User: What surface of the target does this minibinder cover? The target is a DUF3293 domain-containing protein from Thermaceae.

Target sequence: MRAETLAQAYQTAIYRVAGVAFTLSERPTQEVLFAGQRFAIITAYNPQSKLLSKEENLRRHRQLEREIQTLGLAYTPSLSTSPEGTWAEEGFAVFAIGLEEALALGRKFEQQAVVWGEGRRVFLVWCEAGKLEGFYPQKVPE

Starting binder: MLTAREITEDEARAIVEAHPDGRWVTNPRRGEDTFMLRAPDGSLRLVIIYDRDTGRWVLLEFR

Modelled complex:
């Protein structure tokens, strides 16, 4: 899989959290997610973007949930989808999580990127290098 | 549906006092204190997060 194709997938995905849906915009928006509270979107599905069985993805999903619980952070289920509905990955929105904690979880679960947000900004955090790509949230209809 | 808003310290204290079943979780490394109220099934009903560095209180409500 080409890196540009992966970046496009993450950037064009719709991130859905308990009735709130948003995309990543390169242009400033008027949107503020969760009143500016720090958060991350993290999945354990399909490590290194390699498809796993539903059973293996669910096992990893439960493992990630236990890790988040150990950190003592508030969290709720999330769903990331392509705009055209061709793929979906379950994960968690985790609140009050710092950048380093989110990066560590992404690395532990062998994800190529996680989403992290604070204030008016939302970032793609590329797990291998720790590089941040900055965006603005754009709320969309569910 | 999740809603979020910034609240005052007085409002945060009133909410905490109104929910004796909630629990505080404090992590000194994060510089934040979190109040969590759960439904009987274990799902979150509301969360208050206090950020010691900024002095901000944020209320998250899960409906």
């Amino acid at each position: 899989m080409r890196a540009e194709t992966l970046a496009q997938a993450y950037q064009t995905a719709i991130y859905r959290v308990a009735g709130v849906a948003f995309t990543l915009s390169e242009r400033p928006t008027q949107e503020v997610l969760f009143a500016g509270q720090r958060f991350a979107i993290i999945t354990a599905y399909n490590p290194q973007s390699k498809l796993l069985s539903k059973e293996e993805n669910l096992r990893r999903h439960r493992q990630l949930e236990r890790e988040i619980q150990t950190l003592g952070l508030a969290y709720t289920p999330s769903l990331s989808t392509s705009p055209e509905g061709t793929w979906a990955e379950e994960g968690f929105a985790v609140f009050a999580i710092g950048l380093e904690e989110a990066l560590a979880l992404g690395r532990k679960f062998e994800q190529q990127a996680v989403v992290w947000g604070e204030g008016r900004r939302v970032f793609l955090v590329w797990c291998e290098a720790g590089k941040l790509e900055g965006f603005y949230p754009q709320k969309v209809p569910e | 549906m999740l809603t979020a808003r910034e609240i005052t310290e007085d409002e945060a204290r009133a909410i905490v006092e109104a929910h004796p079943d909630g629990r505080w979780v404090t992590n000194p490394r994060r510089g934040e204190d979190t109040f969590m109220l759960r439904a009987p099934d274990g799902s979150l009903r509301l969360v208050i997060i206090y950020d010691r560095d900024t002095g901000r209180w944020v209320l998250l409500e899960f409906r």

Reply: The binder lays its strands and a loop over a largely nonpolar surface: target A18, the loop from F34 to R38, the stretch from L71 to T76, and F95 and A96, with E101 nearby. All structures here are computed, and each mutation's effect is inferred from a prediction of the interface, not measured.

User: Each step builds on the best design so far. What does E32I+L44D do to the starting binder?

Reply: It is predicted to impair binding. Binder E32, on the third strand, trades its salt bridge with target R38 for an isoleucine that only grazes L73 and A96. Loop residue L44 rests against target A74, whereas aspartate hardly reaches A74 and Y75 and puts a charge by a nonpolar spot. Either mutation could be responsible.

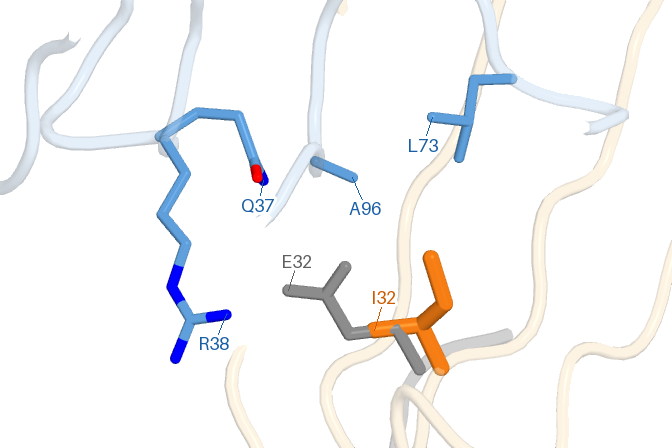
E32I with target Q37, R38, L73 and A96, showing the old side chain in gray, the new in orange and the target's residues in blue. Throughout, dashed lines are the polar contacts of just the one model drawn; the discussion ignores those that don't recur across predictions.

User: What about A4Q+E32R+L44F?

Reply: Computed binding goes down sharply. The binder has no reliable placement, so the new contacts are unknown. Arginine at binder position 32 might repel target R38, and larger side chains at 4 and 44 might crowd target F34 and A74.

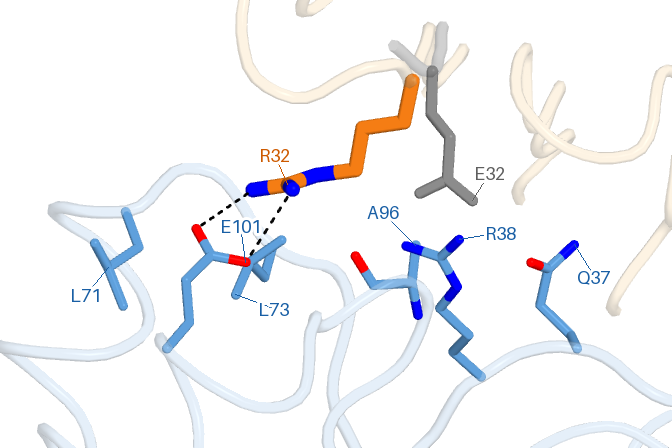
E32R with target Q37, R38, L71, L73, A96 and E101.

User: And M1R+E6L, on the first strand?

Reply: This design is predicted to bind far worse. Binder position 1 skims target A18 and G19 both before and after, as position 6 does A35. The contacts don't explain the drop.

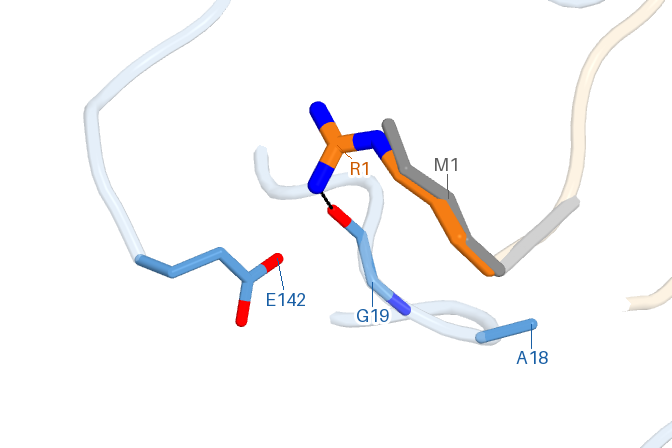
M1R with target A18, G19 and E142.

User: How does N27S+M36K+V58I fare?

Reply: It is predicted to diminish binding greatly. Binder M36, on the third strand, lies against target L73 and A74. Lysine keeps A74 and hydrogen bonds to the G72 backbone but loses L73. Binder S27 gives up a faint touch on target L71, while I58 settles against A35. A charge on this nonpolar patch may be costly, though the step doesn't isolate it.

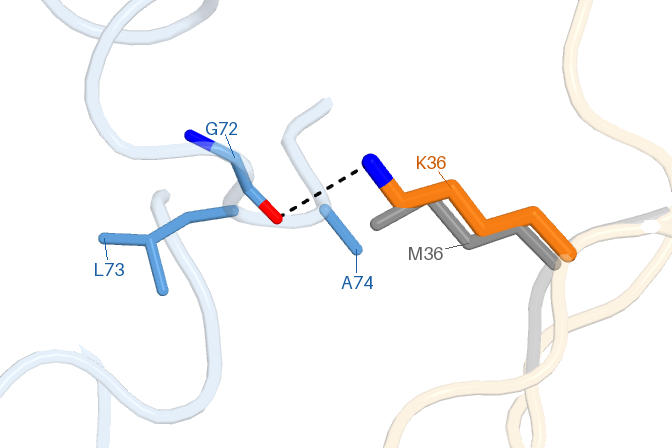
M36K with target G72, L73 and A74.

User: Next is E32L+M36P+F62R.

Reply: Computed binding falls a long way. Binder L32 meets target A96 in place of the salt bridge, and P36 leaves L73 and A74. On the fifth strand, F62 covers target T76 and F95, but arginine merely brushes A18. Binder V25 also loses target G72, although binder R38 and L60 gain Y75 and F34. Proline lacks the backbone NH used in strand pairing, so it may distort the sheet too.

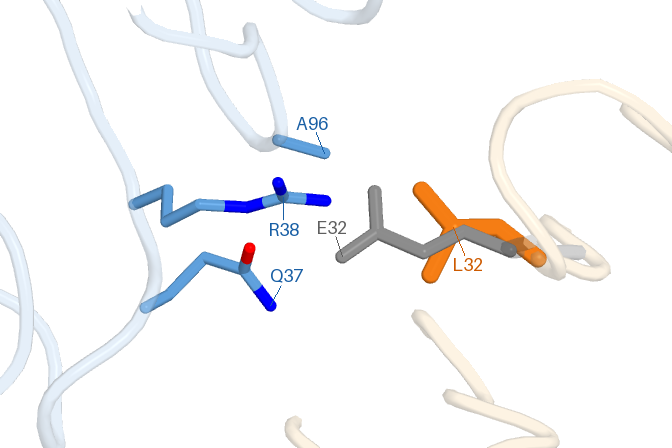
E32L with target Q37, R38 and A96.

User: What happens with L2F+V47A?

Reply: The pair is predicted to bind worse. Binder F2 keeps leucine's contacts with target F34 and F95 and lies against A18, but the backbone hydrogen bond to A18 is gone. On the fourth strand, A47 scarcely reaches target A74. Binder R30 also loses target L73 and its E101 salt bridge, while N27 picks up both residues and P28 meets L71. Lost backbone pairing and thinner packing are both plausible causes.

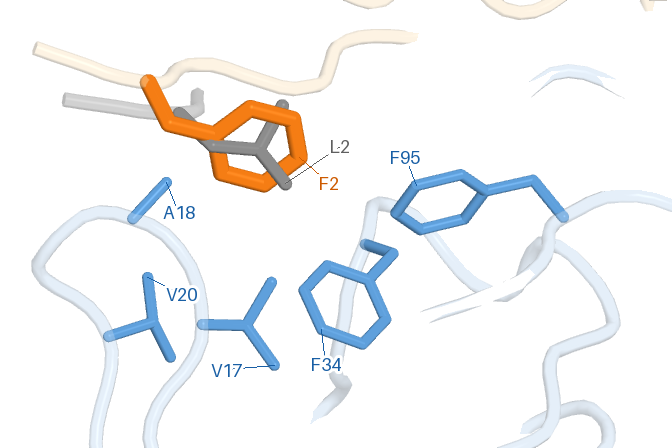
L2F with target V17, A18, V20, F34 and F95.

User: And R56Y+L60F, on the fifth strand?

Reply: They are predicted to impair binding severely. Binder Y56 preserves the hydrogen bond to the target A35 backbone, and F60 adds F34 and Q37 to leucine's contact with F95. Wider contact need not mean a better fit, and these contacts leave the loss unexplained.

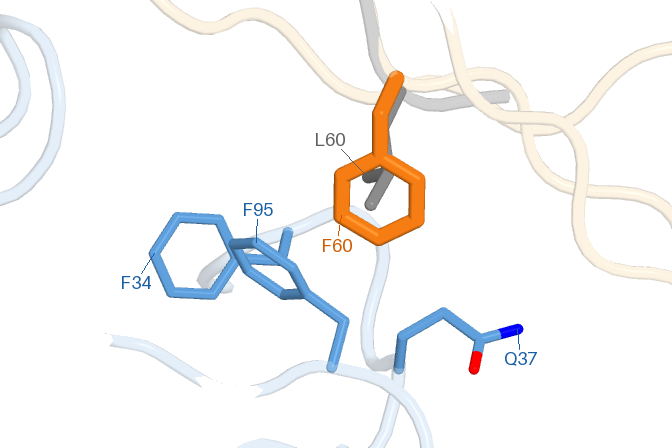
L60F with target F34, Q37 and F95.

User: What does G22A+F62I do?

Reply: Computed binding stays about level, so neither is kept. Binder loop position 22 is off the interface either way. I62 holds target T76 but lets go of F95, suggesting that a smaller nonpolar side chain can serve here.

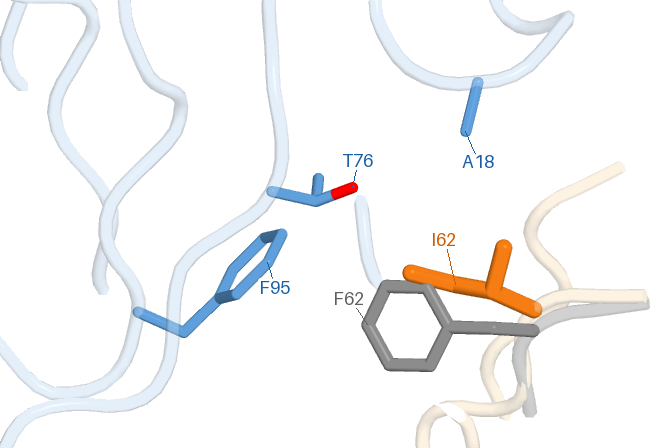
F62I with target A18, T76 and F95.

User: How about M36K+L60I+F62Y?

Reply: The result is predicted to bind much worse, and the binder's position becomes too uncertain to read contacts. The original residues together cover target L73, A74, T76 and F95. M36K has appeared in another large drop, which makes it a suspect, but again it has company.

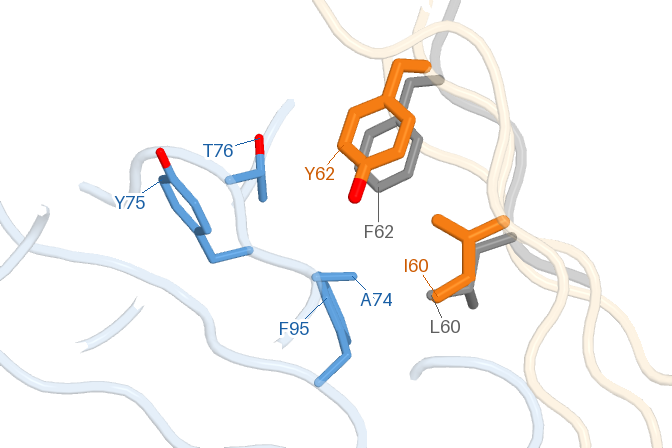
F62Y and L60I with target A74, Y75, T76 and F95.

User: What comes of R30G+R63N?

Reply: This is predicted to improve binding, and it becomes the best design so far. Binder R30 hydrogen bonds to the target L71 backbone, lies against L73 and forms a salt bridge with E101. Glycine gives all that up, while binder N27 moves against L73. Position 63 has no lasting contact either way. Glycine may let the loop settle more comfortably, but its share of the gain is unknown.

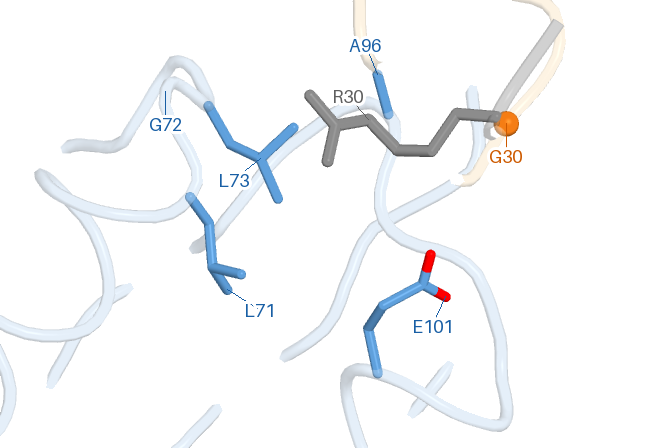
R30G with target L71, G72, L73, A96 and E101.

User: On that new background, what about M1Q+E6K+R56Y?

Reply: Computed binding goes down. Binder Q1 still sits against target G19, and K6 touches A35 as lightly as glutamate does. Y56, however, loses arginine's hydrogen bond to the A35 backbone. That is the clearest change, though it cannot be the whole story, since the earlier R56Y design keeps the bond and also drops.

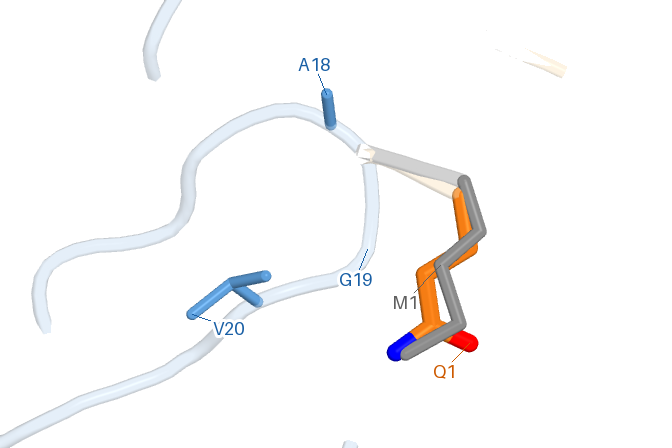
M1Q with target A18, G19 and V20.

User: And L2V+V25L+E32T?

Reply: Predicted binding is essentially unchanged, so these are not carried forward. Binder V2 keeps the backbone bond to target A18 and the F34 contact, exchanging F95 for packing with A18 and V20. L25, on the second strand, extends from target G72 to L73 and A74. T32 keeps A96 without the R38 salt bridge. Elsewhere, binder L60 and F62 gain target F34 and A18, while M36 and L44 lose L73 and A74, respectively. The trades may cancel out.

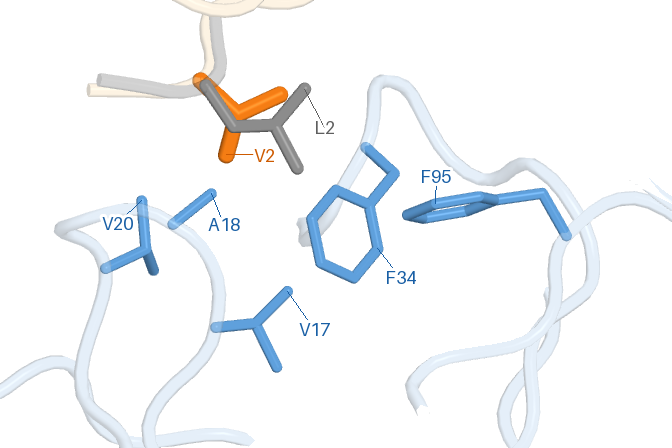
L2V with target V17, A18, V20, F34 and F95.

User: What does E32V+D33T+L46I give?

Reply: It is predicted to boost binding, making this the best design so far. Binder V32 gives up the salt bridge with target R38 and nestles against L73 as well as A96. Positions 33 and 46 stay off the interface. Binder N27, P28 and F62 gain target G72, L71 and A18, respectively, while L44 leaves A74. Valine, threonine and isoleucine all favor strands, so a steadier sheet may contribute alongside the nonpolar contact.

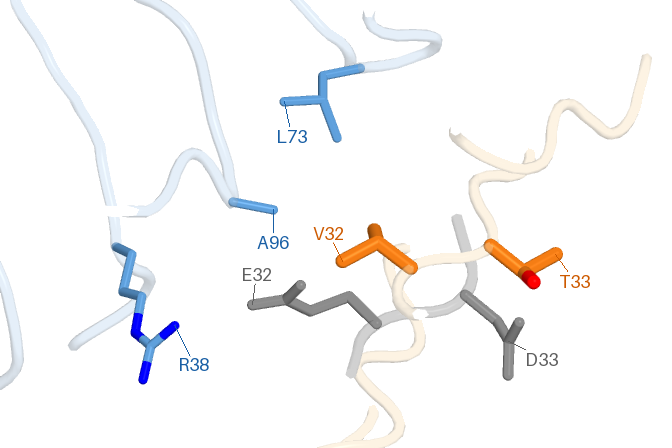
E32V and D33T with target R38, L73 and A96.

User: What about I15V+R38H in the binder?

Reply: Computed binding hardly moves, and neither is kept. Binder position 15, in the helix, and position 38, on the third strand, make no persistent target contact before or after, which fits the result.

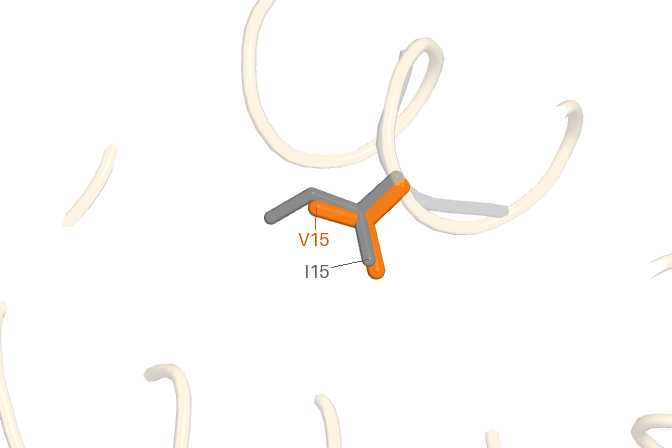
I15V, with no target residue close enough to be drawn.

User: How does M36N+V47M turn out?

Reply: It is predicted to bind far worse. Both original binder residues rest on target A74. N36 leaves it, while the longer M47 also reaches Y75 and F95. Binder L2 loses F95 and R29 loses its salt bridge with target E101, even as binder T34, I49 and D53 gain target A74, F95 and R38. This suggests the binder shifts, perhaps because the nonpolar side chains around A74 no longer fit together.

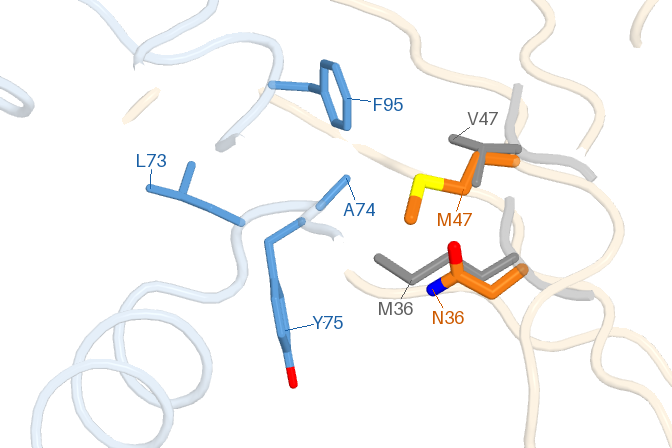
V47M and M36N with target L73, A74, Y75 and F95.

User: And P28I+R29M+L60V?

Reply: Computed binding goes down steeply. In the binder's loop, I28 loses proline's contact with target L71, and uncharged M29 cannot keep the E101 salt bridge. The shorter V60 falls away from target F95. Binder F62 gains F95 and N27 hydrogen bonds to E101, but N27 loses G72 and V32 loses L73. With separate regions weakened together, no single mutation can be blamed.

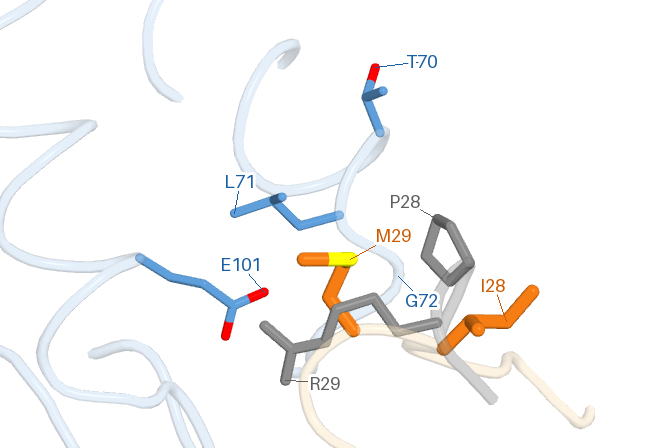
P28I and R29M with target T70, L71, G72 and E101.

User: What does P28F+M36Q do?

Reply: It is predicted to diminish binding. Binder Q36 still lies against target A74, but F28 loses L71. Binder N27 comes off target G72, and R29 no longer rests along E101. A loosened loop could explain this, as could a more polar side chain at 36.

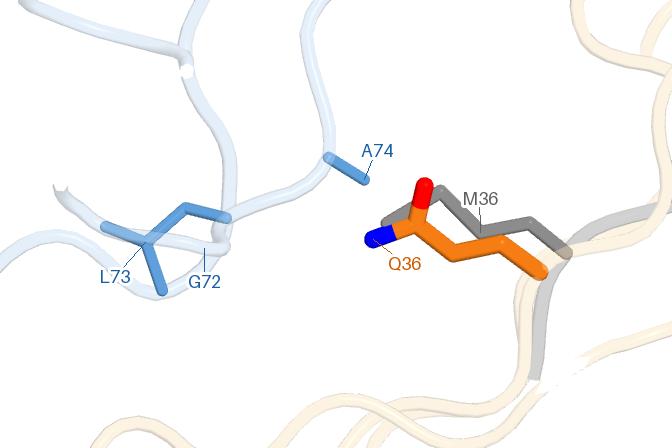
M36Q with target G72, L73 and A74.

User: And P28K+T54D?

Reply: This design is predicted to bind better, so both mutations are kept. Binder K28 stays against target L71 and adds a backbone-to-backbone hydrogen bond with it. Position 54, in a loop, remains off the interface, while binder N27 and I49 lose target G72 and A96. Lysine has the backbone NH that proline lacks, but so do isoleucine and phenylalanine, so its flexible side chain may matter too. D54 could also contribute.

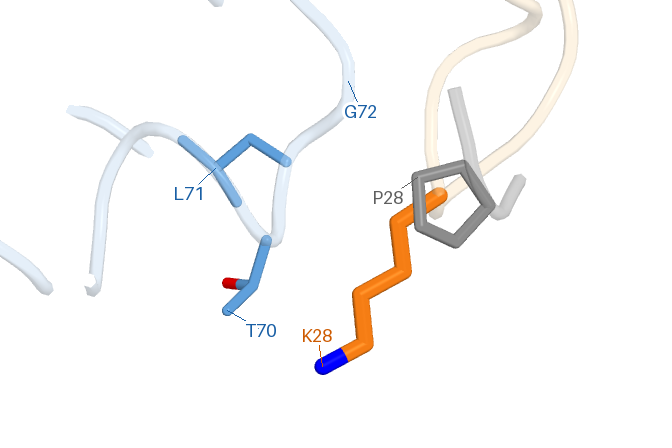
P28K with target T70, L71 and G72.

User: Which design is best overall?

Reply: The one carrying P28K+R30G+E32V+D33T+L46I+T54D+R63N. It is predicted to bind far better than the start, and its interface is modelled with confidence.

Final binder: MLTAREITEDEARAIVEAHPDGRWVTNKRGGVTTFMLRAPDGSLRIVIIYDRDDGRWVLLEFN

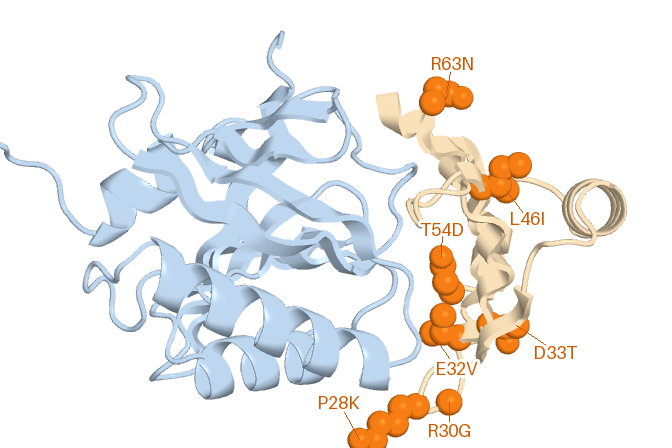
The whole final complex, with the target in pale blue, the binder in pale orange and side chains that differ from the start as orange spheres.

User: So what does this target want from a binder?

Reply: The predictions favor well-fitted nonpolar side chains, though every step combines mutations, so individual preferences are inferences. Binder L2, A4 and L60 cover target F34 and F95, M36 and V47 cover A74, and V32 meets L73 and A96. Target T76 appears to accept phenylalanine or isoleucine at binder position 62.

They also favor hydrogen bonds to the target's backbone: binder L2 to A18, K28 to L71 and R56 to A35. At the edge, binder R29 pairs with target E101 and D51 with target R38, although R29 also sits near that arginine's like charge. The starting salt bridges from binder R30 and E32 appear dispensable.

The predictions argue against polar residues or proline at binder position 36, bulky nonpolar residues at 28, tyrosine at 56, and replacing L60 or V47. They also caution against chasing extra contacts at the expense of the fit around target L71, A74 and F95.